# A nanobody against PqqD

The nanobody covers a patch of the target, coenzyme PQQ synthesis protein D (PqqD) from Micromonosporaceae, where a β-strand runs beside helices. The strand offers backbone for hydrogen bonding, while the helices present a mixture of nonpolar and charged side chains.

Target sequence: MSEQQTTHRVDRARVVWRQTGQEIVVLDTVGAVYYGLDRSGALLWELLVTGTPESELVARLVRDAPVDPAQARKDVHTFLTELRRHGLLEPV

Starting nanobody: EVQLQASGGGFVQPGGSLRLSCAASGYPISELNVGWFRQAPGKEREFVSAIKNIGIILTYYADSVKGRFTISRDNSKNTVYLQMNSLRAEDTATYYCAPFKDTVYVTDEAYYDYWGQGTQVTVSS

Modelled complex:
Amino acid sequence: MSEQQTTHRVDRARVVWRQTGQEIVVLDTVGAVYYGLDRSGALLWELLVTGTPESELVARLVRDAPVDPAQARKDVHTFLTELRRHGLLEPV
Amino acid sequence: EVQLQASGGGFVQPGGSLRLSCAASGYPISELNVGWFRQAPGKEREFVSAIKNIGIILTYYADSVKGRFTISRDNSKNTVYLQMNSLRAEDTATYYCAPFKDTVYVTDEAYYDYWGQGTQVTVSS
């Protein structure tokens, strides 16, 4: 049995975004709120634009925002949960 | 006991800039979520900006301040800053900072724990 992973993707019908330095600014066109993502959030957002499983997000943080893998898993899970609560990701 | 103190307000001409400070005492700012609200005379208090730490730093801005205001944090000074650029007359208000608990309702003042003294920003020619 192959491992089953959800693909997480930005809801492009709802949001627009722009790179500003090492950060990203996101406009929620439905909720009329602007979000800023720090460098770590921006790295994850880039993967979420094209669609990515959670494991790839964790790998990106371990590689480029050197945190240990257990902390990276926590941070990614919390980040995805937060984005879904704000309605910024495609429904799964 | 956590205390947040807002400062840095003043009188400025349209198009000018100010930087507000929200300094924490008795608790590390790095462990707080902090938001800014403002209230003009005769108006309800309204959300301006917030900074939230969930391992990744999230910042939030009201539509009315898009591209003009930037919220940031300096842990070494135990302070959150609100950099206000391209100021307009409608930005005239008393600005308040307050901590909030982990919530997605960052624009709802009911989720903020207490309100300290504000700092006055007056934008006029």

Numbering is sequential along each chain, not by an antibody scheme. The structures are predictions, and every binding outcome is computed from them rather than measured.

At the start, the binder's CDR2 and nearby framework follow the target from Val33 to Asp38 and reach the helical residues Ser40, Gly41, Phe79 and Glu82. CDR3 meets the target's Arg85 and His86. Each mutant is built on the running best, initially the starting nanobody, and compared with it.

## CDR2 along the strand and helices

The first mutant changes two CDR2 residues, Ile56 to Thr and Thr59 to Pro, and predicted affinity is far lower. Ile56 originally rests against the target's Ser40, Gly41 and Phe79, while Thr59 hydrogen-bonds to the target's Gly36 through both backbone and side chain. The mutant has no reliable placement. Threonine offers less nonpolar surface and proline lacks a backbone NH, so either edit could be responsible.

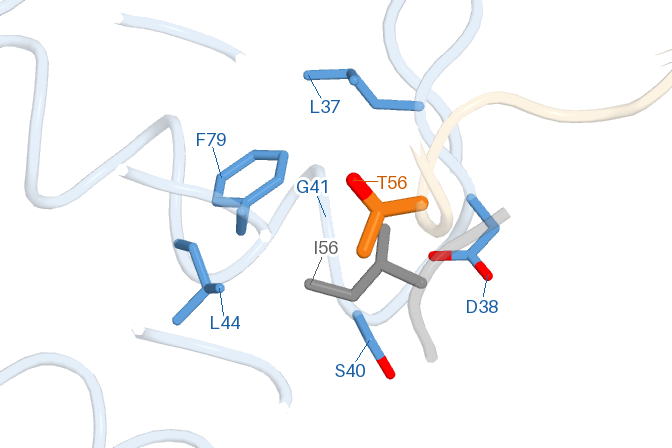
Ile56 to Thr near the target's Ser40, Gly41 and Phe79, with the old side chain gray, the new one orange and target residues blue. Throughout, dashed lines are the polar contacts of just the one model drawn; the text goes by what most predictions agree on, which may be fewer bonds.

Pairing Thr59 to Glu with Val104 to Ile, in CDR3, also gives much lower predicted affinity. Again the complex is too uncertain to read new contacts from. Glutamate removes the hydroxyl that bonds to the target's Gly36, and isoleucine adds bulk where valine touches the target's Arg85 and His86. Their effects cannot be separated.

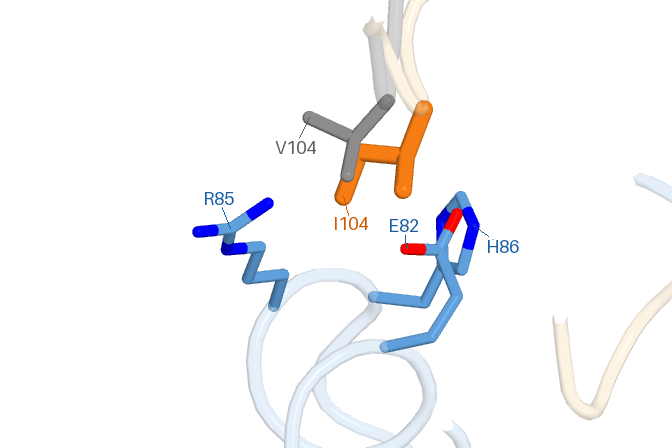
Val104 to Ile, laid onto the earlier design's pose, beside the target's Glu82, Arg85 and His86.

With Ile56 to Asn alone, predicted affinity falls sharply. No dependable binding arrangement emerges, so one edit here is enough to unsettle the model. A polar amide is presumably a poor replacement for hydrocarbon against the target's Phe79.

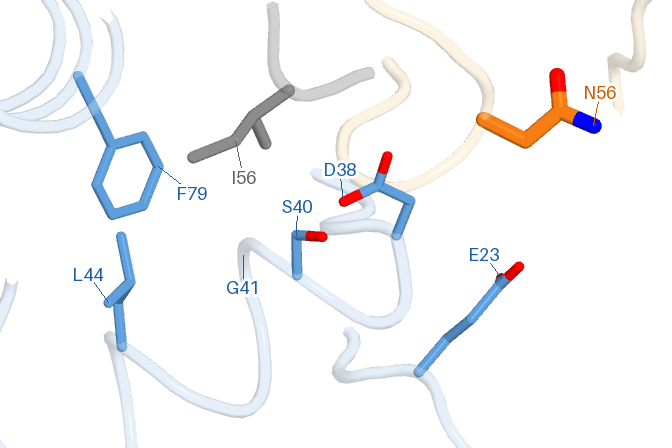
Ile56 to Asn, laid onto the earlier design's pose, near the target's Ser40, Gly41 and Phe79.

Ile54 to Tyr with Ile57 to Arg, both in CDR2, lowers predicted affinity. Tyr54 keeps contact with the target's Thr78 and Glu82 and hydrogen-bonds to the latter, but no longer reaches Phe79. Arg57 gains a salt bridge to the target's Glu23 while losing the backbone-to-backbone bond with Asp38. The new polar contacts apparently do not make up for what is lost.

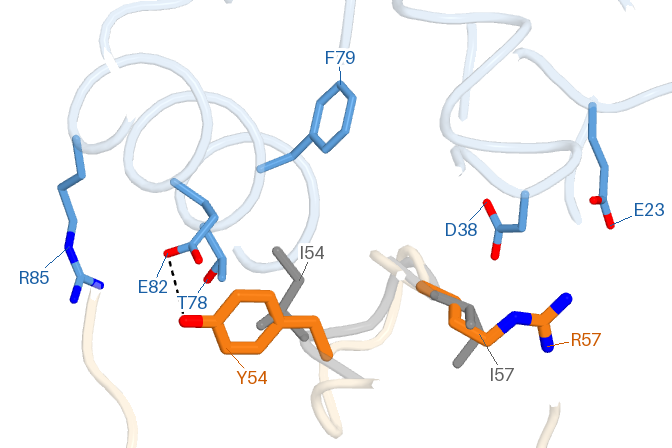
Ile54 to Tyr and Ile57 to Arg, with the target's Glu23, Asp38, Thr78, Phe79 and Glu82.

Predicted affinity is lower for Thr59 to Ile on its own. Isoleucine still pairs its backbone with the target's Gly36 and lies against that residue, but it cannot make threonine's side-chain hydrogen bond. Since both are β-branched, the comparison suggests that the hydroxyl matters.

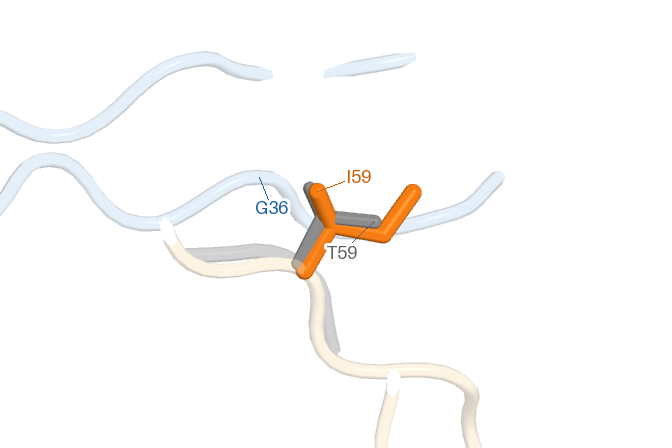
Thr59 to Ile beside the target's Gly36.

Next comes Ile56 to Tyr, with a steep drop in predicted affinity. The model cannot place this mutant with confidence. An aromatic ring might seem a natural partner for the target's Phe79, but it may be the wrong shape for the site that isoleucine fills beside Ser40 and Gly41.

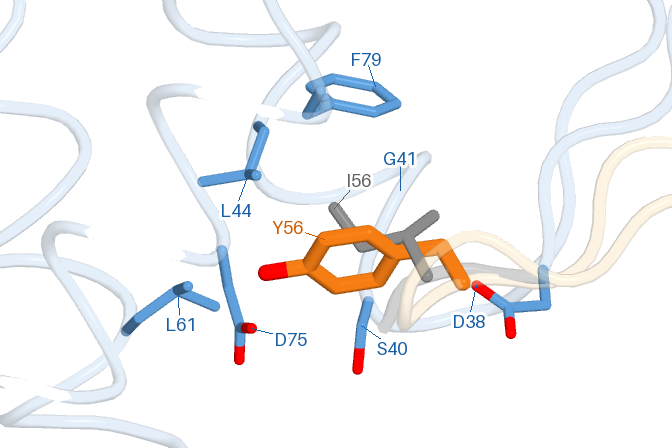
Ile56 to Tyr among the target's Ser40, Gly41, Leu44 and Phe79.

Combining Ile54 to Pro with Ile56 to Leu leaves predicted affinity far lower. Pro54 has no persistent contact with the target, and the binder shifts. Leu56 keeps isoleucine's partners but takes over the backbone bond to the target's Asp38 from Ile57, while Leu58 now pairs with the target's Gly36. The loop seems to have slipped along the strand, and either edit could be the cause.

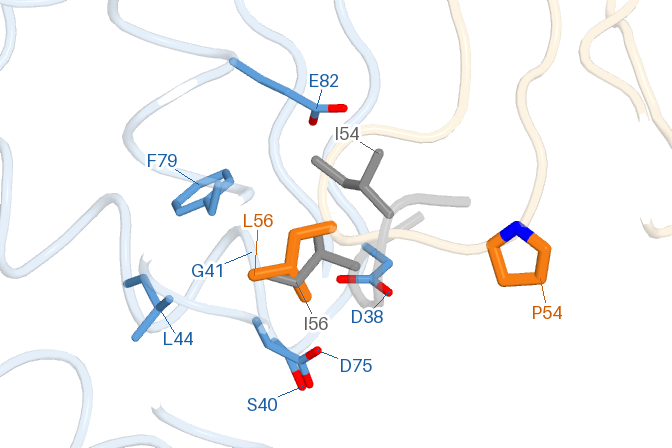
Ile54 to Pro and Ile56 to Leu, with the target's Asp38, Ser40, Gly41, Phe79 and Glu82.

For Leu58 to Asn, also in CDR2, predicted affinity is again much lower. Leucine lies against the target's Glu82, whereas the mutant yields no trustworthy pose. Asparagine is similar in size, so the likely problem is the loss of nonpolar character.

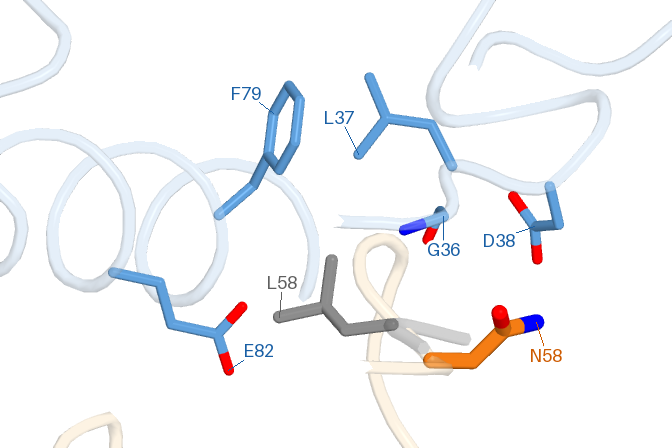
Leu58 to Asn near the target's Leu37, Phe79 and Glu82.

## The helical face from Asp75 to His86

Ile54 to Leu together with Thr103 to Arg, in CDR3, leaves predicted affinity about the same. Leu54 retains the target's Thr78 and Glu82 but lets go of Phe79, which the binder's Leu58 now touches. Thr103 only grazes the target's Glu82, while Arg103 lies against the target's Arg85, bringing like charges together. The edits may each be neutral or may offset one another, and neither is kept.

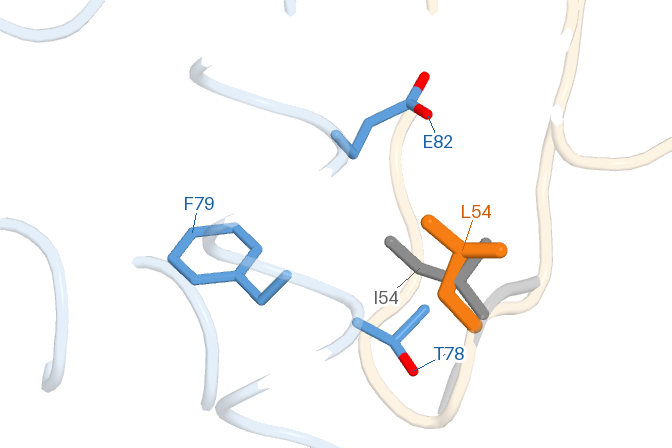
Ile54 to Leu beside the target's Thr78, Phe79 and Glu82.

Changing Lys52 to Tyr in CDR2 makes predicted affinity far lower. Tyrosine still touches the target's Glu82 but cannot replace lysine's salt bridge. The binder's Leu58 and Tyr60 also lose their contacts with that glutamate, although Thr103 gains a hydrogen bond to it. The charge pair probably helps organize this part of the interface.

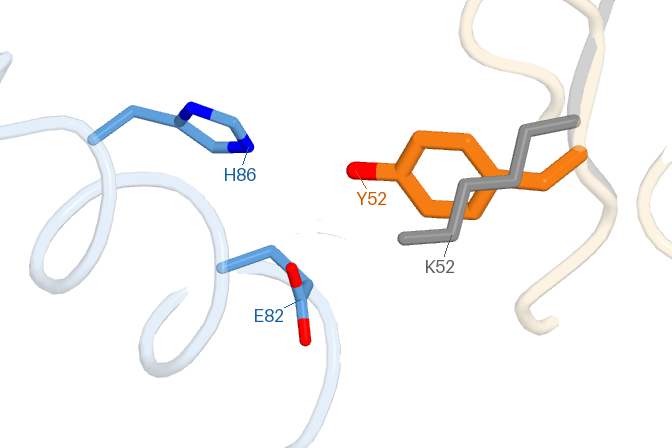
Lys52 to Tyr with the target's Glu82 and His86.

Ile54 to Leu returns alongside Val104 to Pro, and predicted affinity is higher. Leu54 again touches the target's Thr78 and Glu82 without Phe79, and Pro104 lies against the target's Arg85, giving up valine's packing on His86. These contacts do not explain the gain. Proline may steady CDR3, but neither edit is tested alone. Both are carried forward in the new running best.

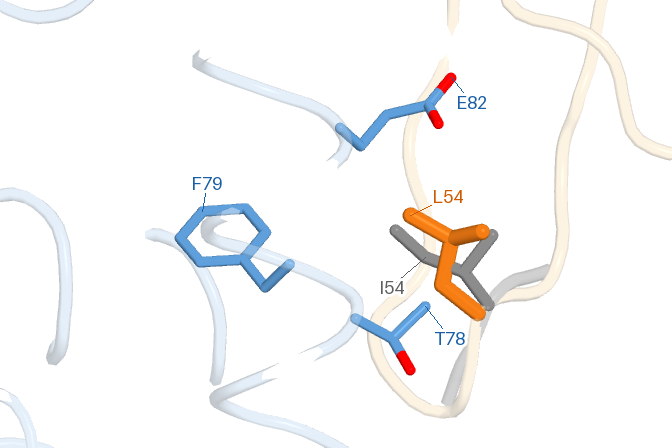
Ile54 to Leu against the target's Thr78, Phe79 and Glu82.

Gly55 to Pro, in CDR2, raises predicted affinity. Glycine hardly reaches the target's Asp75, whereas the proline ring rests on it. The binder's framework Lys66 gains a hydrogen bond to the target's Tyr34, although the Ile57 backbone pairing with target Asp38 and the Tyr60 bond to target Glu82 are lost. The added surface, perhaps helped by a stiffer loop, seems to outweigh those losses. This mutant becomes the running best.

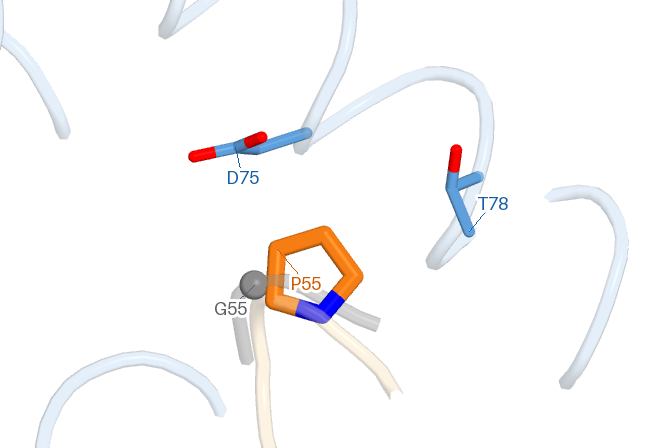
Gly55 to Pro beside the target's Asp75 and Thr78.

Predicted affinity is far lower when Thr59 to Ser is joined by Asp102 to Ala in CDR3. Ser59 keeps the backbone pairing with the target's Gly36 but, despite its hydroxyl, does not make the side-chain bond. In the running best, Asp102 forms a salt bridge with the target's Arg85 while sitting near the like-charged Glu82. Alanine makes no lasting contact. Either lost bond could account for the drop.

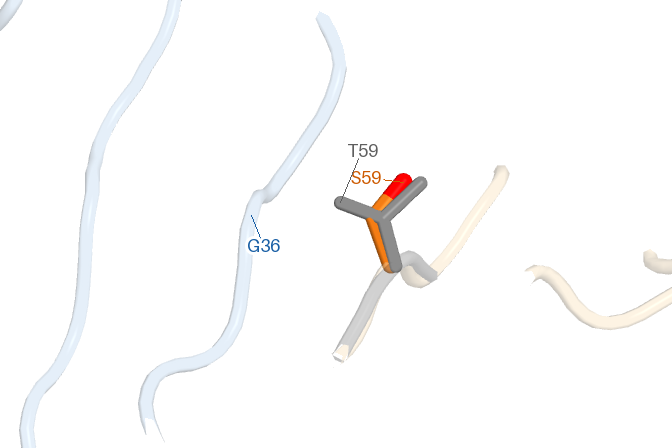
Thr59 to Ser next to the target's Gly36.

Pro104 to Arg brings a large fall in predicted affinity. In the running best, proline lies against the target's Arg85 and accepts a backbone hydrogen bond from His86. Arginine loses that bond and puts a positive charge beside Arg85. Repulsion and a more flexible loop are both plausible causes.

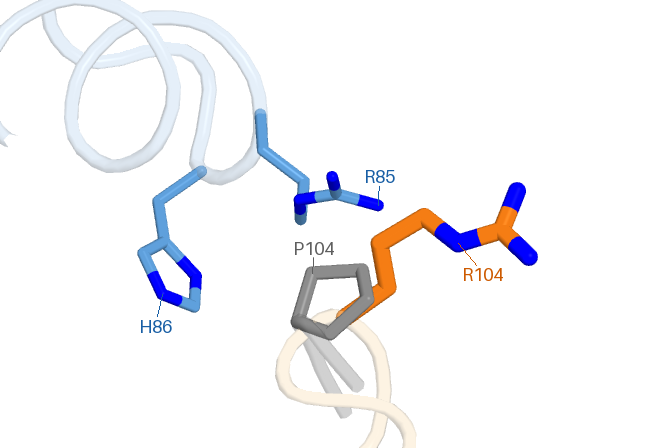
Pro104 to Arg with the target's Arg85 and His86.

## CDR2 between Asp38 and Phe79

With Ile56 to Ser and Ile57 to Arg, predicted affinity is much lower. Ser56 leaves the site formed by the target's Ser40, Asp75 and Phe79 and touches Glu82 instead. Arg57, still bonded to the target's Asp38, moves into the vacancy and forms a salt bridge with Asp75. A charged chain appears to fill that site poorly, though the two edits are not separated.

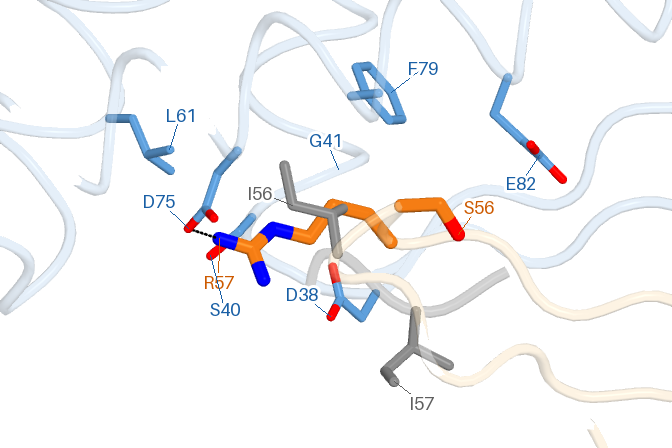
Ile56 to Ser and Ile57 to Arg among the target's Asp38, Ser40, Asp75, Phe79 and Glu82.

Ile57 to Val makes little difference to predicted affinity. The shorter side chain no longer rests on the target's Asp38, but the backbone hydrogen bond survives, suggesting that the side-chain contact contributes little. The running best keeps isoleucine.

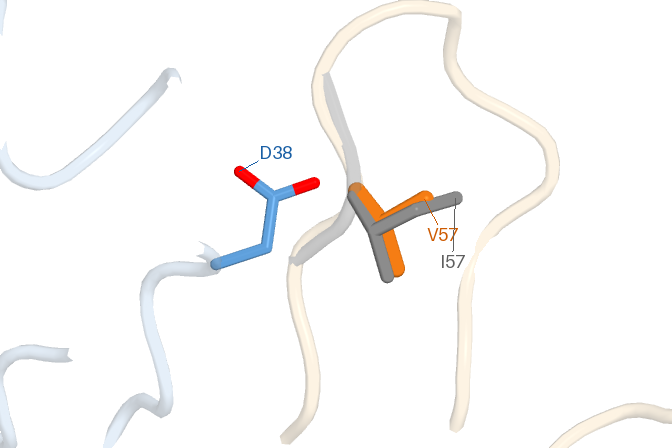
Ile57 to Val beside the target's Asp38.

Ile56 to Tyr, now with Asp102 to Gly, gives far lower predicted affinity. Tyr56 keeps isoleucine's partners, also reaches the target's Gly41, Leu44 and Leu61, and displaces Ile57 from the target's Asp38. Gly102 loses the salt bridge to the target's Arg85. Tyrosine's earlier result alone suggests that it contributes to the drop despite its wider reach.

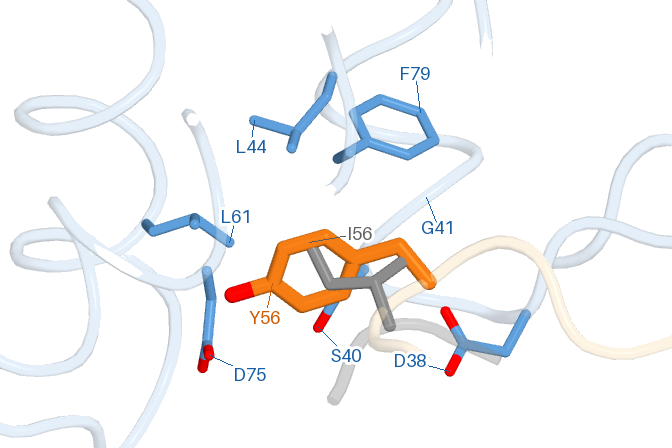
Ile56 to Tyr with the target's Asp38, Ser40, Leu44, Leu61, Asp75 and Phe79.

For Pro55 to Glu with Leu58 to Ile, predicted affinity is essentially unchanged. Glu55 still touches the target's Asp75 despite their shared charge. Ile58 trades the target's Glu82 for the nonpolar Leu37 and Phe79, and Ile57 regains its backbone pairing with target Asp38. Proline may be dispensable, or these gains may mask a cost. Neither edit is carried forward.

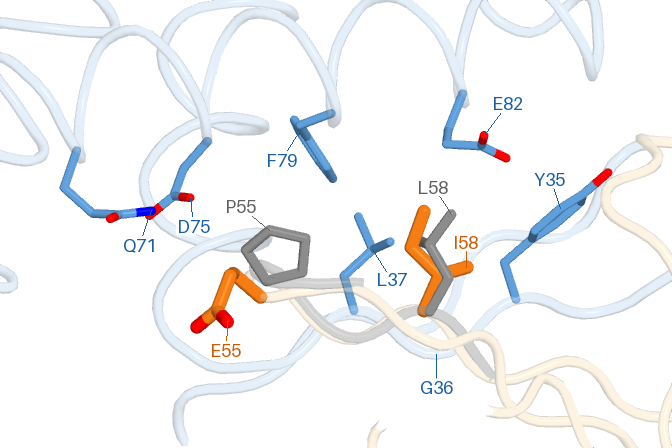
Pro55 to Glu and Leu58 to Ile, with the target's Leu37, Asp75, Phe79 and Glu82.

## The whole interface

The best design overall carries Ile54 to Leu, Gly55 to Pro and Val104 to Pro. Its interface is confidently modelled, and its predicted affinity is far higher than that of the starting nanobody.

Final sequence: EVQLQASGGGFVQPGGSLRLSCAASGYPISELNVGWFRQAPGKEREFVSAIKNLPIILTYYADSVKGRFTISRDNSKNTVYLQMNSLRAEDTATYYCAPFKDTPYVTDEAYYDYWGQGTQVTVSS

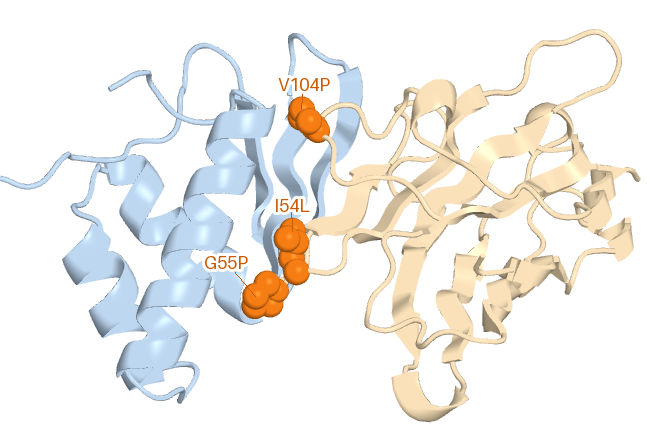
The final complex, with the target pale blue, the binder pale orange and side chains that differ from the start as orange spheres.

Along the target's strand, the predictions favor backbone pairing, with the binder's Thr59 adding a side-chain bond to Gly36. The binder's Tyr60, Tyr61, Asp63 and Lys66 extend the contact over target residues 33 to 35, but are never varied.

Near the target's Phe79, the predictions favor nonpolar side chains of moderate size: isoleucine at binder position 56, and leucine or possibly isoleucine at 58. Position 57 accepts isoleucine or valine. Leucine at 54 and proline at 55 suit the helical face, with proline preferred over glycine against the target's Asp75.

At the charged end, they favor the binder's Lys52 opposite the target's Glu82, a compact Pro104 against Arg85 and probably Asp102 as that arginine's partner, although Asp102 is only removed alongside other edits. The changes to avoid are polar or aromatic residues at binder position 56, asparagine at 58, arginine at 104, and anything that costs the Lys52 salt bridge or the Thr59 side-chain bond.